# A nanobody against an NADH:flavin oxidoreductase domain protein

## The binder and its site

We start with a nanobody that rests two of its loops, CDR2 and CDR3, against an alphaproteobacterial NADH:flavin oxidoreductase/NADH oxidase N-terminal domain-containing protein. Every structure and every verdict on binding here is a computed prediction, untested by experiment.

The target: MSALFEPVQVGAFALTHRVVLAPLTRMRSEMPGNVPGDAMVEYYAQRATPGGLLIAEATFISRQGNGGYASPGIEDEAQVAGWAKVVEAVHTRGATILLQLWHAGRASHASLQPDGGHPVAPSAIDAGLYALLEGGPGPATPPRALGLDEVPAIIQQYHARTSSACVALRRVAQTIVPVPAVTPG

The starting design: QVQLVESGGGLVQAGGSLRLSCAASGRTLSILMTGWFRQAPGKEREFVAAIFSPGGYTYYADSVKGRFTISRDNAKNTVYLQMNSLKPEDTAVYYCAAIGNHGILSLKEEYYDYWGQGTQVTVSS

The two are predicted to dock like this:
């Protein structure tokens, strides 16, 4: 089956999946690798009930797309393995968990970027956004504009992480958050 | 849906104090940031203070630092703005606003998803 990209509608109807997301933004992955660790496993397991649904916190598709100091990723094998442990614990308790794939764009900071550089965005406009820094939310680093030649790589990152989530969490079924997504024809 | 209702406005003499309340109802677990904005007659609405729900980090406009304190009571889903040492230039309609879970974090009003009706604060000389 093709990877499921649902259209991202500007002003679109997106089915919201934010059941526990606000409390979840305080959960911390293991640093410096941004790996879901034992604390995250315990957190989600405690909230899993038979037949229940959990919506996991925003999870970056790449370090370029990270907007939070201790946000978990799903870019490398350690991060995927960490999520697999979370999913196993949730499934053992009879619940379903969905993962929210995320690229923060301009809502990031040099300290979160792979090379300490600028966040990326369609334009270099400083929108006055905040990123989730180690000491709490703080002003984002002004972004640089993406070149048109860079856009396909970001699209491919989303595609790859959707497939990785399906493979790693496949035994869990519905772990992919449909917002934002594009359905390939 | 999130509904925000402000209260606590009124008339006060310069140097006095007021405490504004912003009660949230509906899907309140989706709120990441709650802020206060104000609009004086003939002026644009401006940022006053905000609180980030996780961790309780606070932010203030320079004009109110040291005089105003924002806080949150999670049990009551209510955010407070304690306004001390009030000045005539603090006279405005004060609005409570919130950013949801899918919202972008900012102190700029255009990123706030939910808004209250406003409460009048008048500071007399």
């Amino acid at each position: 089956m093709s990877a499921l990209f649902e259209p991202v509608q500007v002003g679109a109807f997106a089915l919201t999946h934010r059941v526990v997301l606000a409390p979840l933004t305080r959960m911390r992955s293991e640093m410096p690798g941004n790996v879901p660790g034992d604390a995250m496993v315990e957190y989600y397991a405690q909230r899993a009930t038979p037949g229940g649904l959990l919506i996991a916190e925003a999870t970056f598709i790449s370090r370029q797309g990270n907007g939070g100091y201790a946000s978990p990723g799903i870019e490398d094998e350690a991060q995927v393995a960490g999520w697999a442990k979370v999913v196993e614990a949730v499934h053992t308790r009879g619940a379903t968990i969905l993962l929210q794939l995320w690229h923060a764009g301009r809502a990031s900071h040099a300290s979160l970027q792979p090379d300490g550089g600028h966040p990326v965005a369609p334009s270099a406009i400083d929108a006055g956004l905040y990123a989730l820094l180690e000491g709490g939310p703080g002003p984002a680093t002004p972004p640089r504009a993406l070149g048109l030649d860079e856009v396909p790589a970001i699209i491919q990152q989303y595609h790859a992480r959707t497939s990785s989530a399906c493979v790693a969490l496949r035994r869990v079924a519905q772990t992919i958050v449909p917002v934002p997504a594009v359905t390939p024809g | 849906q999130v509904q925000l209702v402000e209260s606590g406005g009124g008339l006060v003499q310069a140097g006095g104090s007021l405490r504004l309340s912003c009660a949230a109802s509906g899907r309140t677990l989706s709120i990441l940031m709650t802020g206060w904005f104000r609009q004086a007659p003939g002026k644009e609405r401006e940022f006053v203070a905000a609180i980030f729900s996780p961790g309780g980090y606070t932010y203030y406009a320079d004009s109110v630092k040291g005089r105003f304190t924002i806080s949150r009571d999670n049990a009551k889903n209510t955010v407070y703005l304690q306004m001390n040492s009030l000045k005539p230039e603090d006279t405005a309609v004060y609005y409570c606003a919130a950013i949801g879970n899918h919202g972008i974090l900012s102190l700029k009003e255009e990123y706030y998803d939910y808004w209250g009706q406003g409460t009048q604060v008048t500071v007399s000389s």

Numbering runs sequentially along each chain, without an antibody scheme. In CDR2, Phe52, Tyr57 and Tyr59 gather around the target's Pro137. CDR3 follows the target from Ala127 to Tyr130: Leu105 makes a backbone-to-backbone hydrogen bond with Tyr130, while Ser106 and Lys108 bond to the backbone of Gly128 and Ala127, respectively. The binder's Ile104 and Tyr111 lean on target Leu129, Leu107 on target Tyr130, and Asn101 on target Arg18.

All mutations are in the binder. Each variant is built on, and compared with, the best so far, which we call the working design.

## Around the target's Pro137

We begin with Phe52 to Tyr and Ser53 to Leu. Phe52 lies against the target's Leu132 and Pro137, while Ser53 has no lasting contact. The pair is predicted to improve binding, and this becomes the working design. The pose shifts, Tyr52 keeps only Pro137, and Leu53 finds no steady partner, so the contacts do not explain the gain.

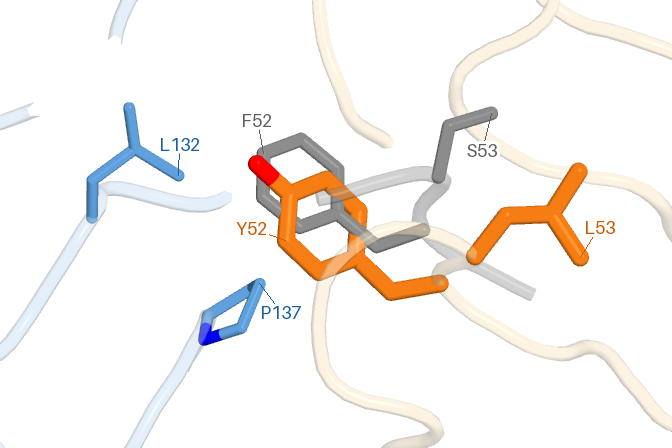
Phe52 to Tyr and Ser53 to Leu near target Leu132 and Pro137, with old side chains gray, new ones orange and target residues blue. Here and below, any dashes link polar atoms that lie close in one sampled model; some don't hold up in repeat predictions, and the text doesn't count them.

Now take Tyr52 to Arg with Tyr57 to Trp. Both tyrosines touch target Pro137, and Tyr57 also covers Gly135 and Gly136. This variant comes out far behind in the prediction, with no reliable placement on the target. A charge beside a nonpolar patch or an oversized ring could be responsible.

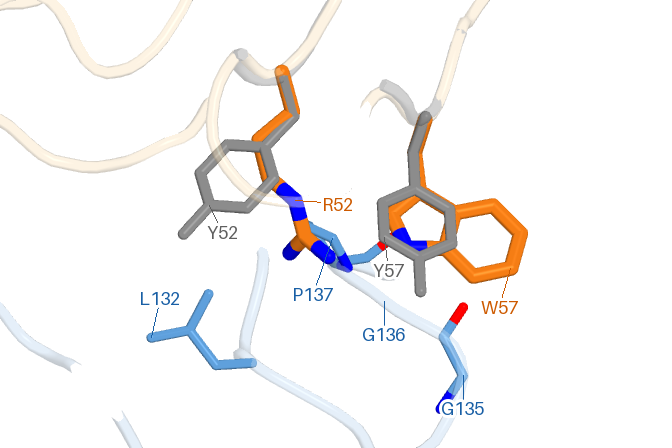
Tyr52 to Arg and Tyr57 to Trp, laid onto the earlier pose, with target Leu132, Gly135, Gly136 and Pro137.

Next come Tyr59 to Lys and Leu105 to Phe. Tyr59 rests on target Tyr130 and Pro137 and hydrogen-bonds to the proline's backbone. Leu105, besides its backbone bond, touches target Leu132 and Pro137. By the score, the result is far inferior, and its pose is uncertain. Lysine probably cannot replace a flat ring here, though the bulkier phenylalanine may contribute.

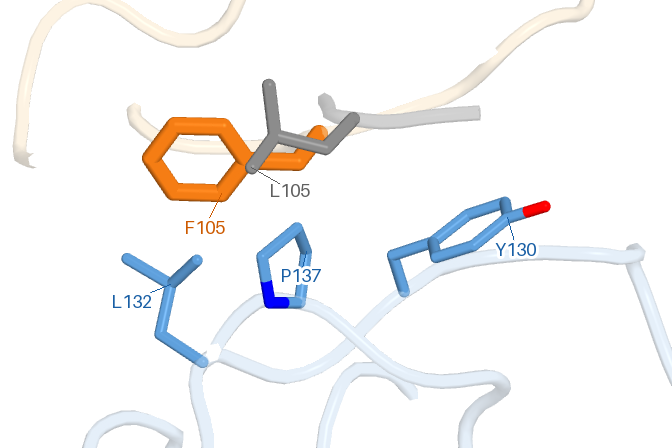
Leu105 to Phe beside target Tyr130, Leu132 and Pro137.

At those same positions, with the same contacts at stake, we try Tyr59 to Arg and Leu105 to Ile. This is predicted to impair binding severely, and no dependable pose emerges. Both variants trade Tyr59 for a flexible, positive side chain, which makes that exchange the likelier culprit.

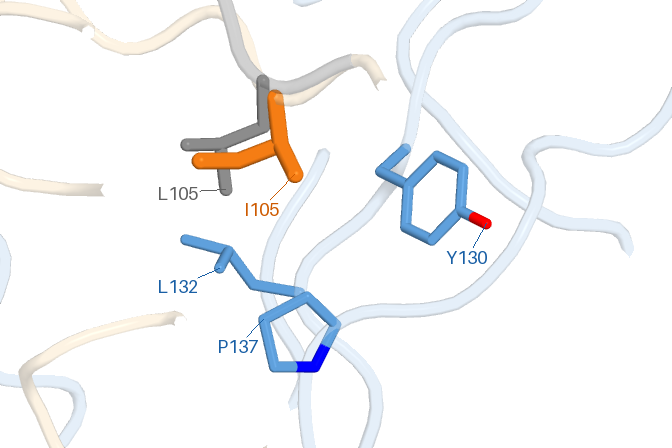
Leu105 to Ile, laid onto the earlier pose, with target Tyr130, Leu132 and Pro137.

## Along the target's strand and adjoining loops

Consider Ile104 to Trp with Leu105 to Lys. Ile104 touches target Leu129, and Leu105 sits against target Leu132 and Pro137. The variant falls far behind in the prediction and cannot be placed with confidence. Burying a charge among those nonpolar groups would be costly, and tryptophan may crowd the loop.

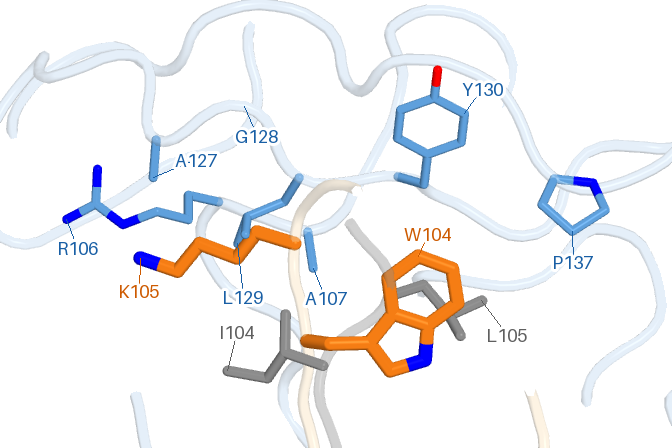
Ile104 to Trp and Leu105 to Lys, laid onto the earlier pose, near target Leu129, Tyr130 and Pro137.

Here is Tyr57 to His with Leu105 to Phe, replacing two residues that both reach target Pro137. The combination is inferior by the score. His57 bonds to the backbone of target Gly135 and touches Gly136, while Phe105 keeps the backbone bond and target Leu132. Neither reaches Pro137, and Lys108 loses its packing against target Ala127. The new hydrogen bond apparently does not repay the lost packing.

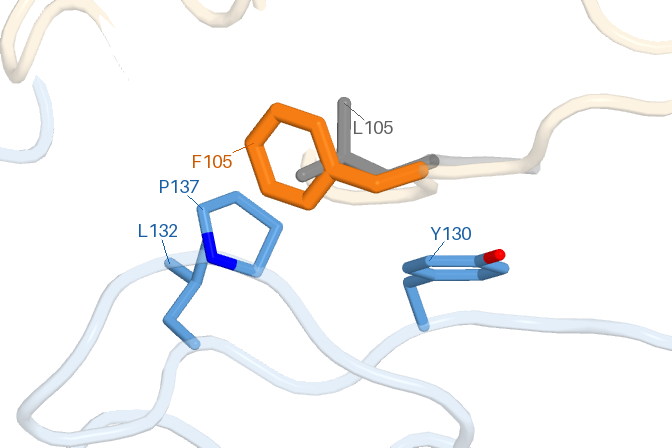
Leu105 to Phe against target Tyr130, Leu132 and Pro137.

Tyr52 to Ser and Ile104 to Val shrink the side chains resting on target Pro137 and Leu129, respectively. The prediction puts this variant far behind, without a trustworthy pose. Removing a whole ring seems more damaging than removing one methyl group, although the two are not tested separately.

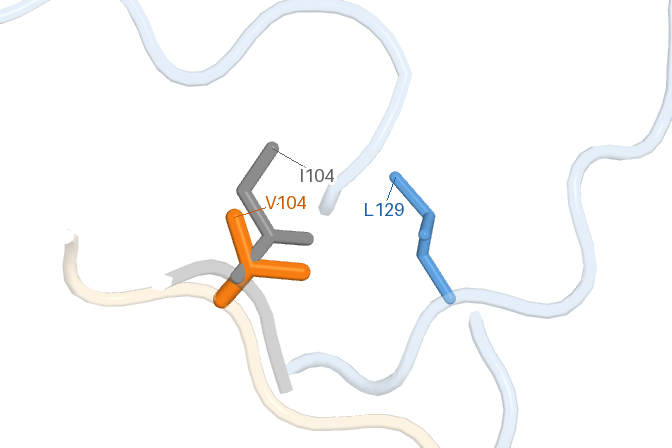
Ile104 to Val, laid onto the earlier pose, beside target Leu129.

We turn to Ser106 to Asp and Tyr111 to Phe. Both original residues touch target Leu129, and Ser106 bonds to the backbone of target Gly128. Binding is predicted to be greatly impaired, with no settled pose. Serine can donate a hydrogen bond to a backbone carbonyl, whereas aspartate would be repelled by one. That may be the trouble, or the missing tyrosine hydroxyl may matter.

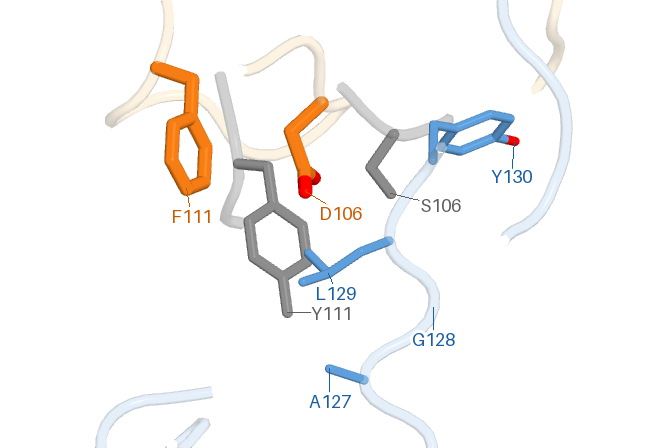
Ser106 to Asp and Tyr111 to Phe along target Ala127, Gly128, Leu129 and Tyr130.

Now pair Tyr57 to Phe with Leu105 to Ile. Tyr57 covers target Gly135, Gly136 and Pro137, and Leu105 touches target Leu132 and Pro137. This variant comes out ahead in the prediction, and we carry both mutations forward. Phe57 keeps the same contacts, suggesting that the hydroxyl is dispensable. Ile105 retains its backbone bond and adds packing against target Tyr130. Elsewhere, Tyr111 gains a bond to the backbone of target Ala127, while Ile104 leaves target Leu129. Since isoleucine is accepted here, Arg59 looks more responsible for the earlier setback.

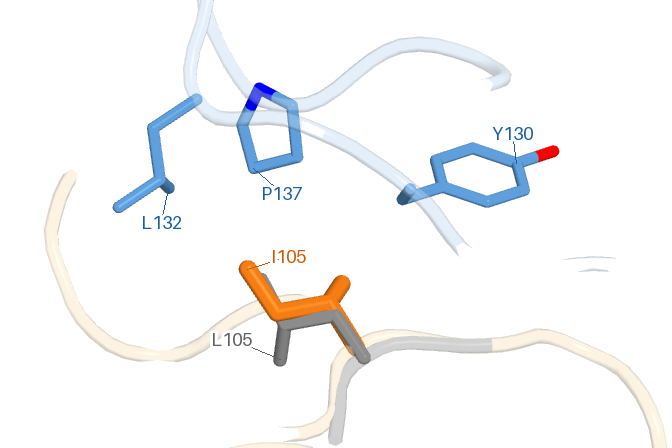
Leu105 to Ile among target Tyr130, Leu132 and Pro137.

Phe57 to Leu and Ser106 to Gly alter the ring over target Gly135, Gly136 and Pro137 and the side chain bonded to target Gly128. The outcome is far inferior by the score. Leu57 reaches only Gly136, and Gly106 merely grazes the target. Tyr52 and Ile105 both lose the contact they have with target Leu132, and Lys108 trades packing on Gly128 for a bond to target Ala127. A flat ring probably covers exposed glycine backbone better than a branched chain, and the lost serine bond may add to the cost.

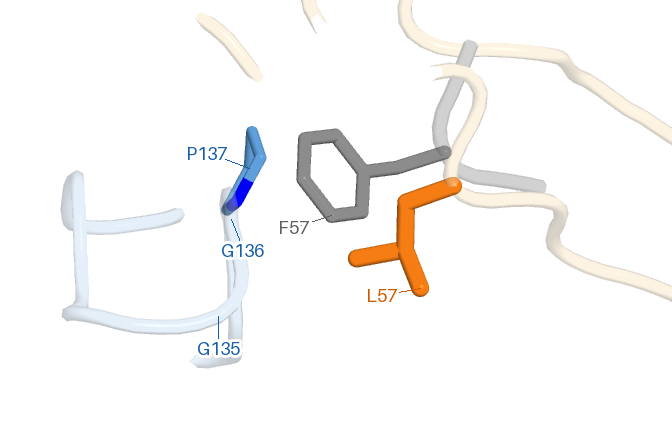
Phe57 to Leu over target Gly135, Gly136 and Pro137.

What about Ile105 to Met with Lys108 to Thr? Ile105 nestles among target Tyr130, Leu132 and Pro137, and Lys108 lies along target Ala127 and Gly128. The predicted impairment is large, and the pose is in doubt. Methionine may be too flexible, or threonine too short.

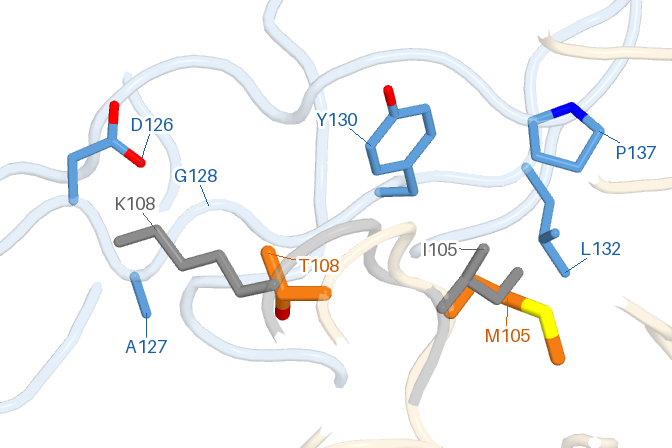
Ile105 to Met and Lys108 to Thr near target Ala127, Gly128, Tyr130, Leu132 and Pro137.

With Ile105 to Pro and Tyr111 to Phe, we change the same nestled residue, plus the ring that touches target Leu129 and bonds to Ala127. The pair comes out behind in the prediction. Pro105 keeps isoleucine's contacts, including the backbone bond, presumably through its carbonyl. Phe111 stays on Leu129, which Ile104 also regains, but loses the hydrogen bond, and Lys108 slips off Ala127. The missing hydroxyl is a plausible cause, as is strain from proline.

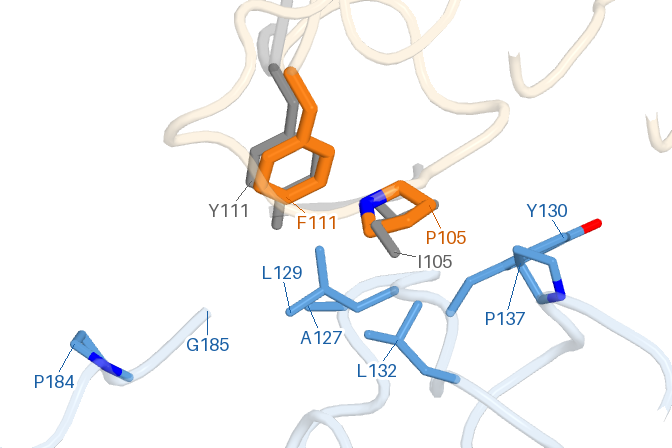
Ile105 to Pro and Tyr111 to Phe near target Ala127, Leu129, Tyr130, Leu132 and Pro137.

## The front of CDR3 and the flanking rings

His102 to Tyr and Gly103 to Leu change two residues with no steady hold on the target. The variant is superior by the score and becomes the working design. Tyr102 packs against target Arg26 and hydrogen-bonds to target Gln100 and the backbone of Ala58. Leu103 meets target Ala58 and Val177, while Lys108 gives up Ala127. The gain likely comes from engaging a fresh patch with both polar and nonpolar contacts, though we cannot divide the credit.

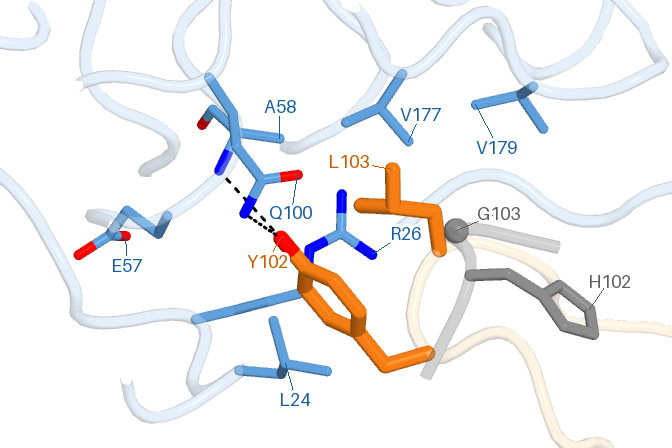
His102 to Tyr and Gly103 to Leu, with the old binder laid onto the new pose, near target Arg26, Ala58, Gln100 and Val177.

Then we have Gly100 to Ala and Ile105 to Leu. The binder's Gly100 has no regular partner, and Ile105 now packs against target Tyr130 and Pro137. Together the mutations are predicted to impair binding. Ala100 gains no lasting contact, while Leu105 keeps the backbone bond but shifts its packing from Tyr130 to Leu132. This fits a preference for isoleucine, though alanine could also restrict the loop.

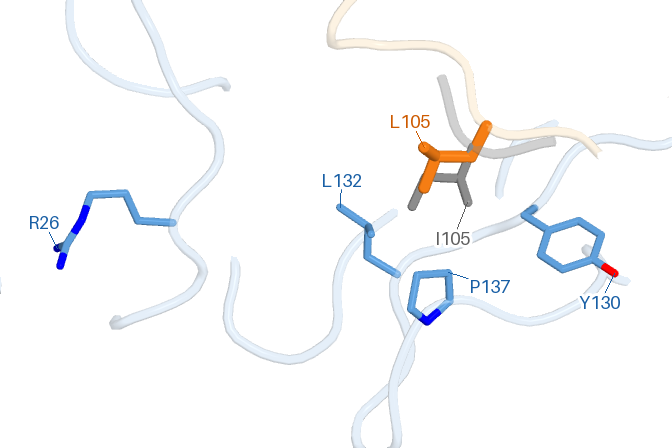
Ile105 to Leu near target Tyr130, Leu132 and Pro137.

Take Tyr52 to Phe with Tyr111 to Leu. Tyr52 touches target Leu132 and Pro137, and Tyr111 covers target Ala127 and Leu129 while bonding to the Ala127 backbone. The score rates this variant inferior. Phe52 preserves both contacts, but Leu111 only brushes its neighbors and loses the bond, so position 111 is the likelier cause.

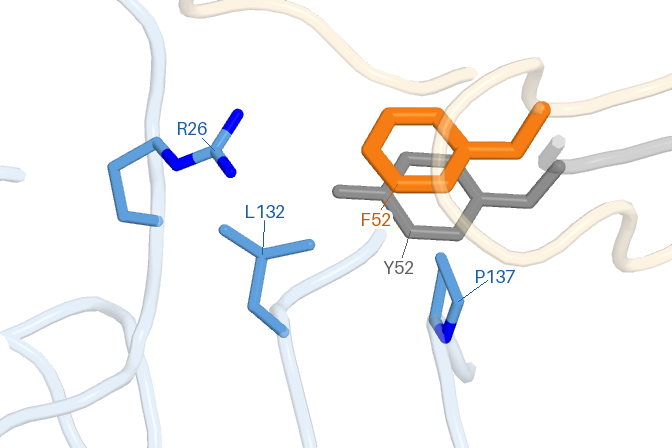
Tyr52 to Phe beside target Leu132 and Pro137.

Tyr59 to Trp and Tyr111 to Gly replace two rings that both pack and bond to target backbone, at Pro137 and Ala127 respectively. In the prediction, this variant comes out behind. Trp59 still rests on target Tyr130 and Pro137 but makes no hydrogen bond, and Gly111 has no steady contact. Ser106 also loses its bond to target Gly128. Added packing between Tyr102 and target Gln100 apparently cannot compensate.

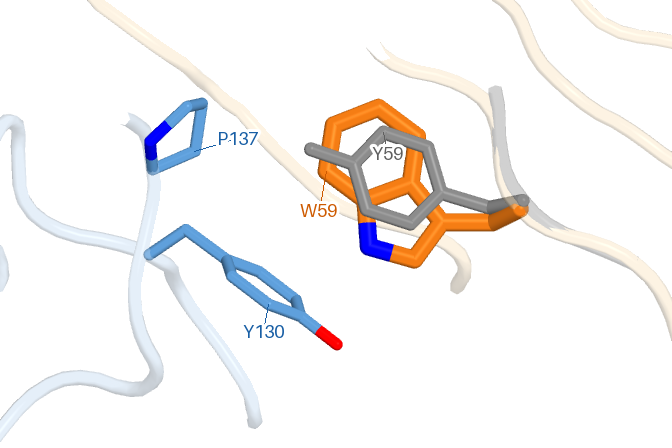
Tyr59 to Trp, with the old binder laid onto the new pose, beside target Tyr130 and Pro137.

## The whole interface

The best design carries Phe52 to Tyr, Ser53 to Leu, Tyr57 to Phe, His102 to Tyr, Gly103 to Leu and Leu105 to Ile. It comes out far ahead of the start in the prediction, with a confidently modelled interface.

Its sequence: QVQLVESGGGLVQAGGSLRLSCAASGRTLSILMTGWFRQAPGKEREFVAAIYLPGGFTYYADSVKGRFTISRDNAKNTVYLQMNSLKPEDTAVYYCAAIGNYLIISLKEEYYDYWGQGTQVTVSS

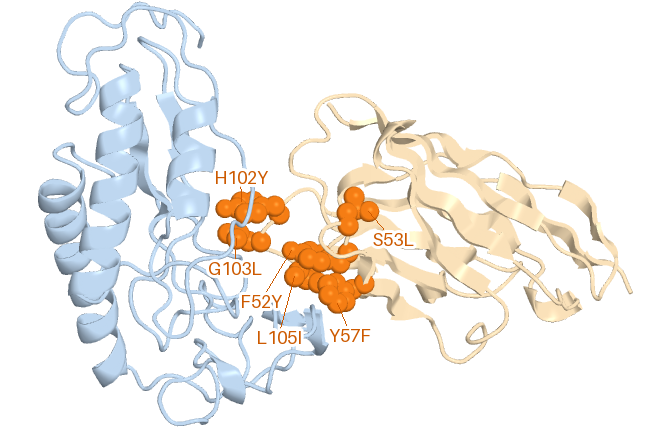
The final complex, with the target pale blue, the binder pale orange and side chains that differ from the start as orange spheres.

So what does this target want? Remembering that mutations came in pairs, the predictions favor aromatic rings around its Pro137: tyrosine at binder position 52, phenylalanine at 57, and a tyrosine at 59 that also bonds to backbone. They favor a compact nonpolar residue at 105, preferably isoleucine, with its backbone paired to target Tyr130 and Leu107 alongside. The target's Ala127 and Gly128 loop suits hydrogen-bonding hydroxyls at Ser106 and Tyr111, with Lys108 lying along it.

The predictions also favor extending CDR3's reach, with Tyr102 toward target Arg26, Ala58 and Gln100, Leu103 against target Ala58 and Val177, and Ile104 resting on target Val179 and Pro180. They argue against charges at 52, 59, 105 and 106, against shrinking the contacting rings, and against removing hydroxyls that bond to the target's backbone.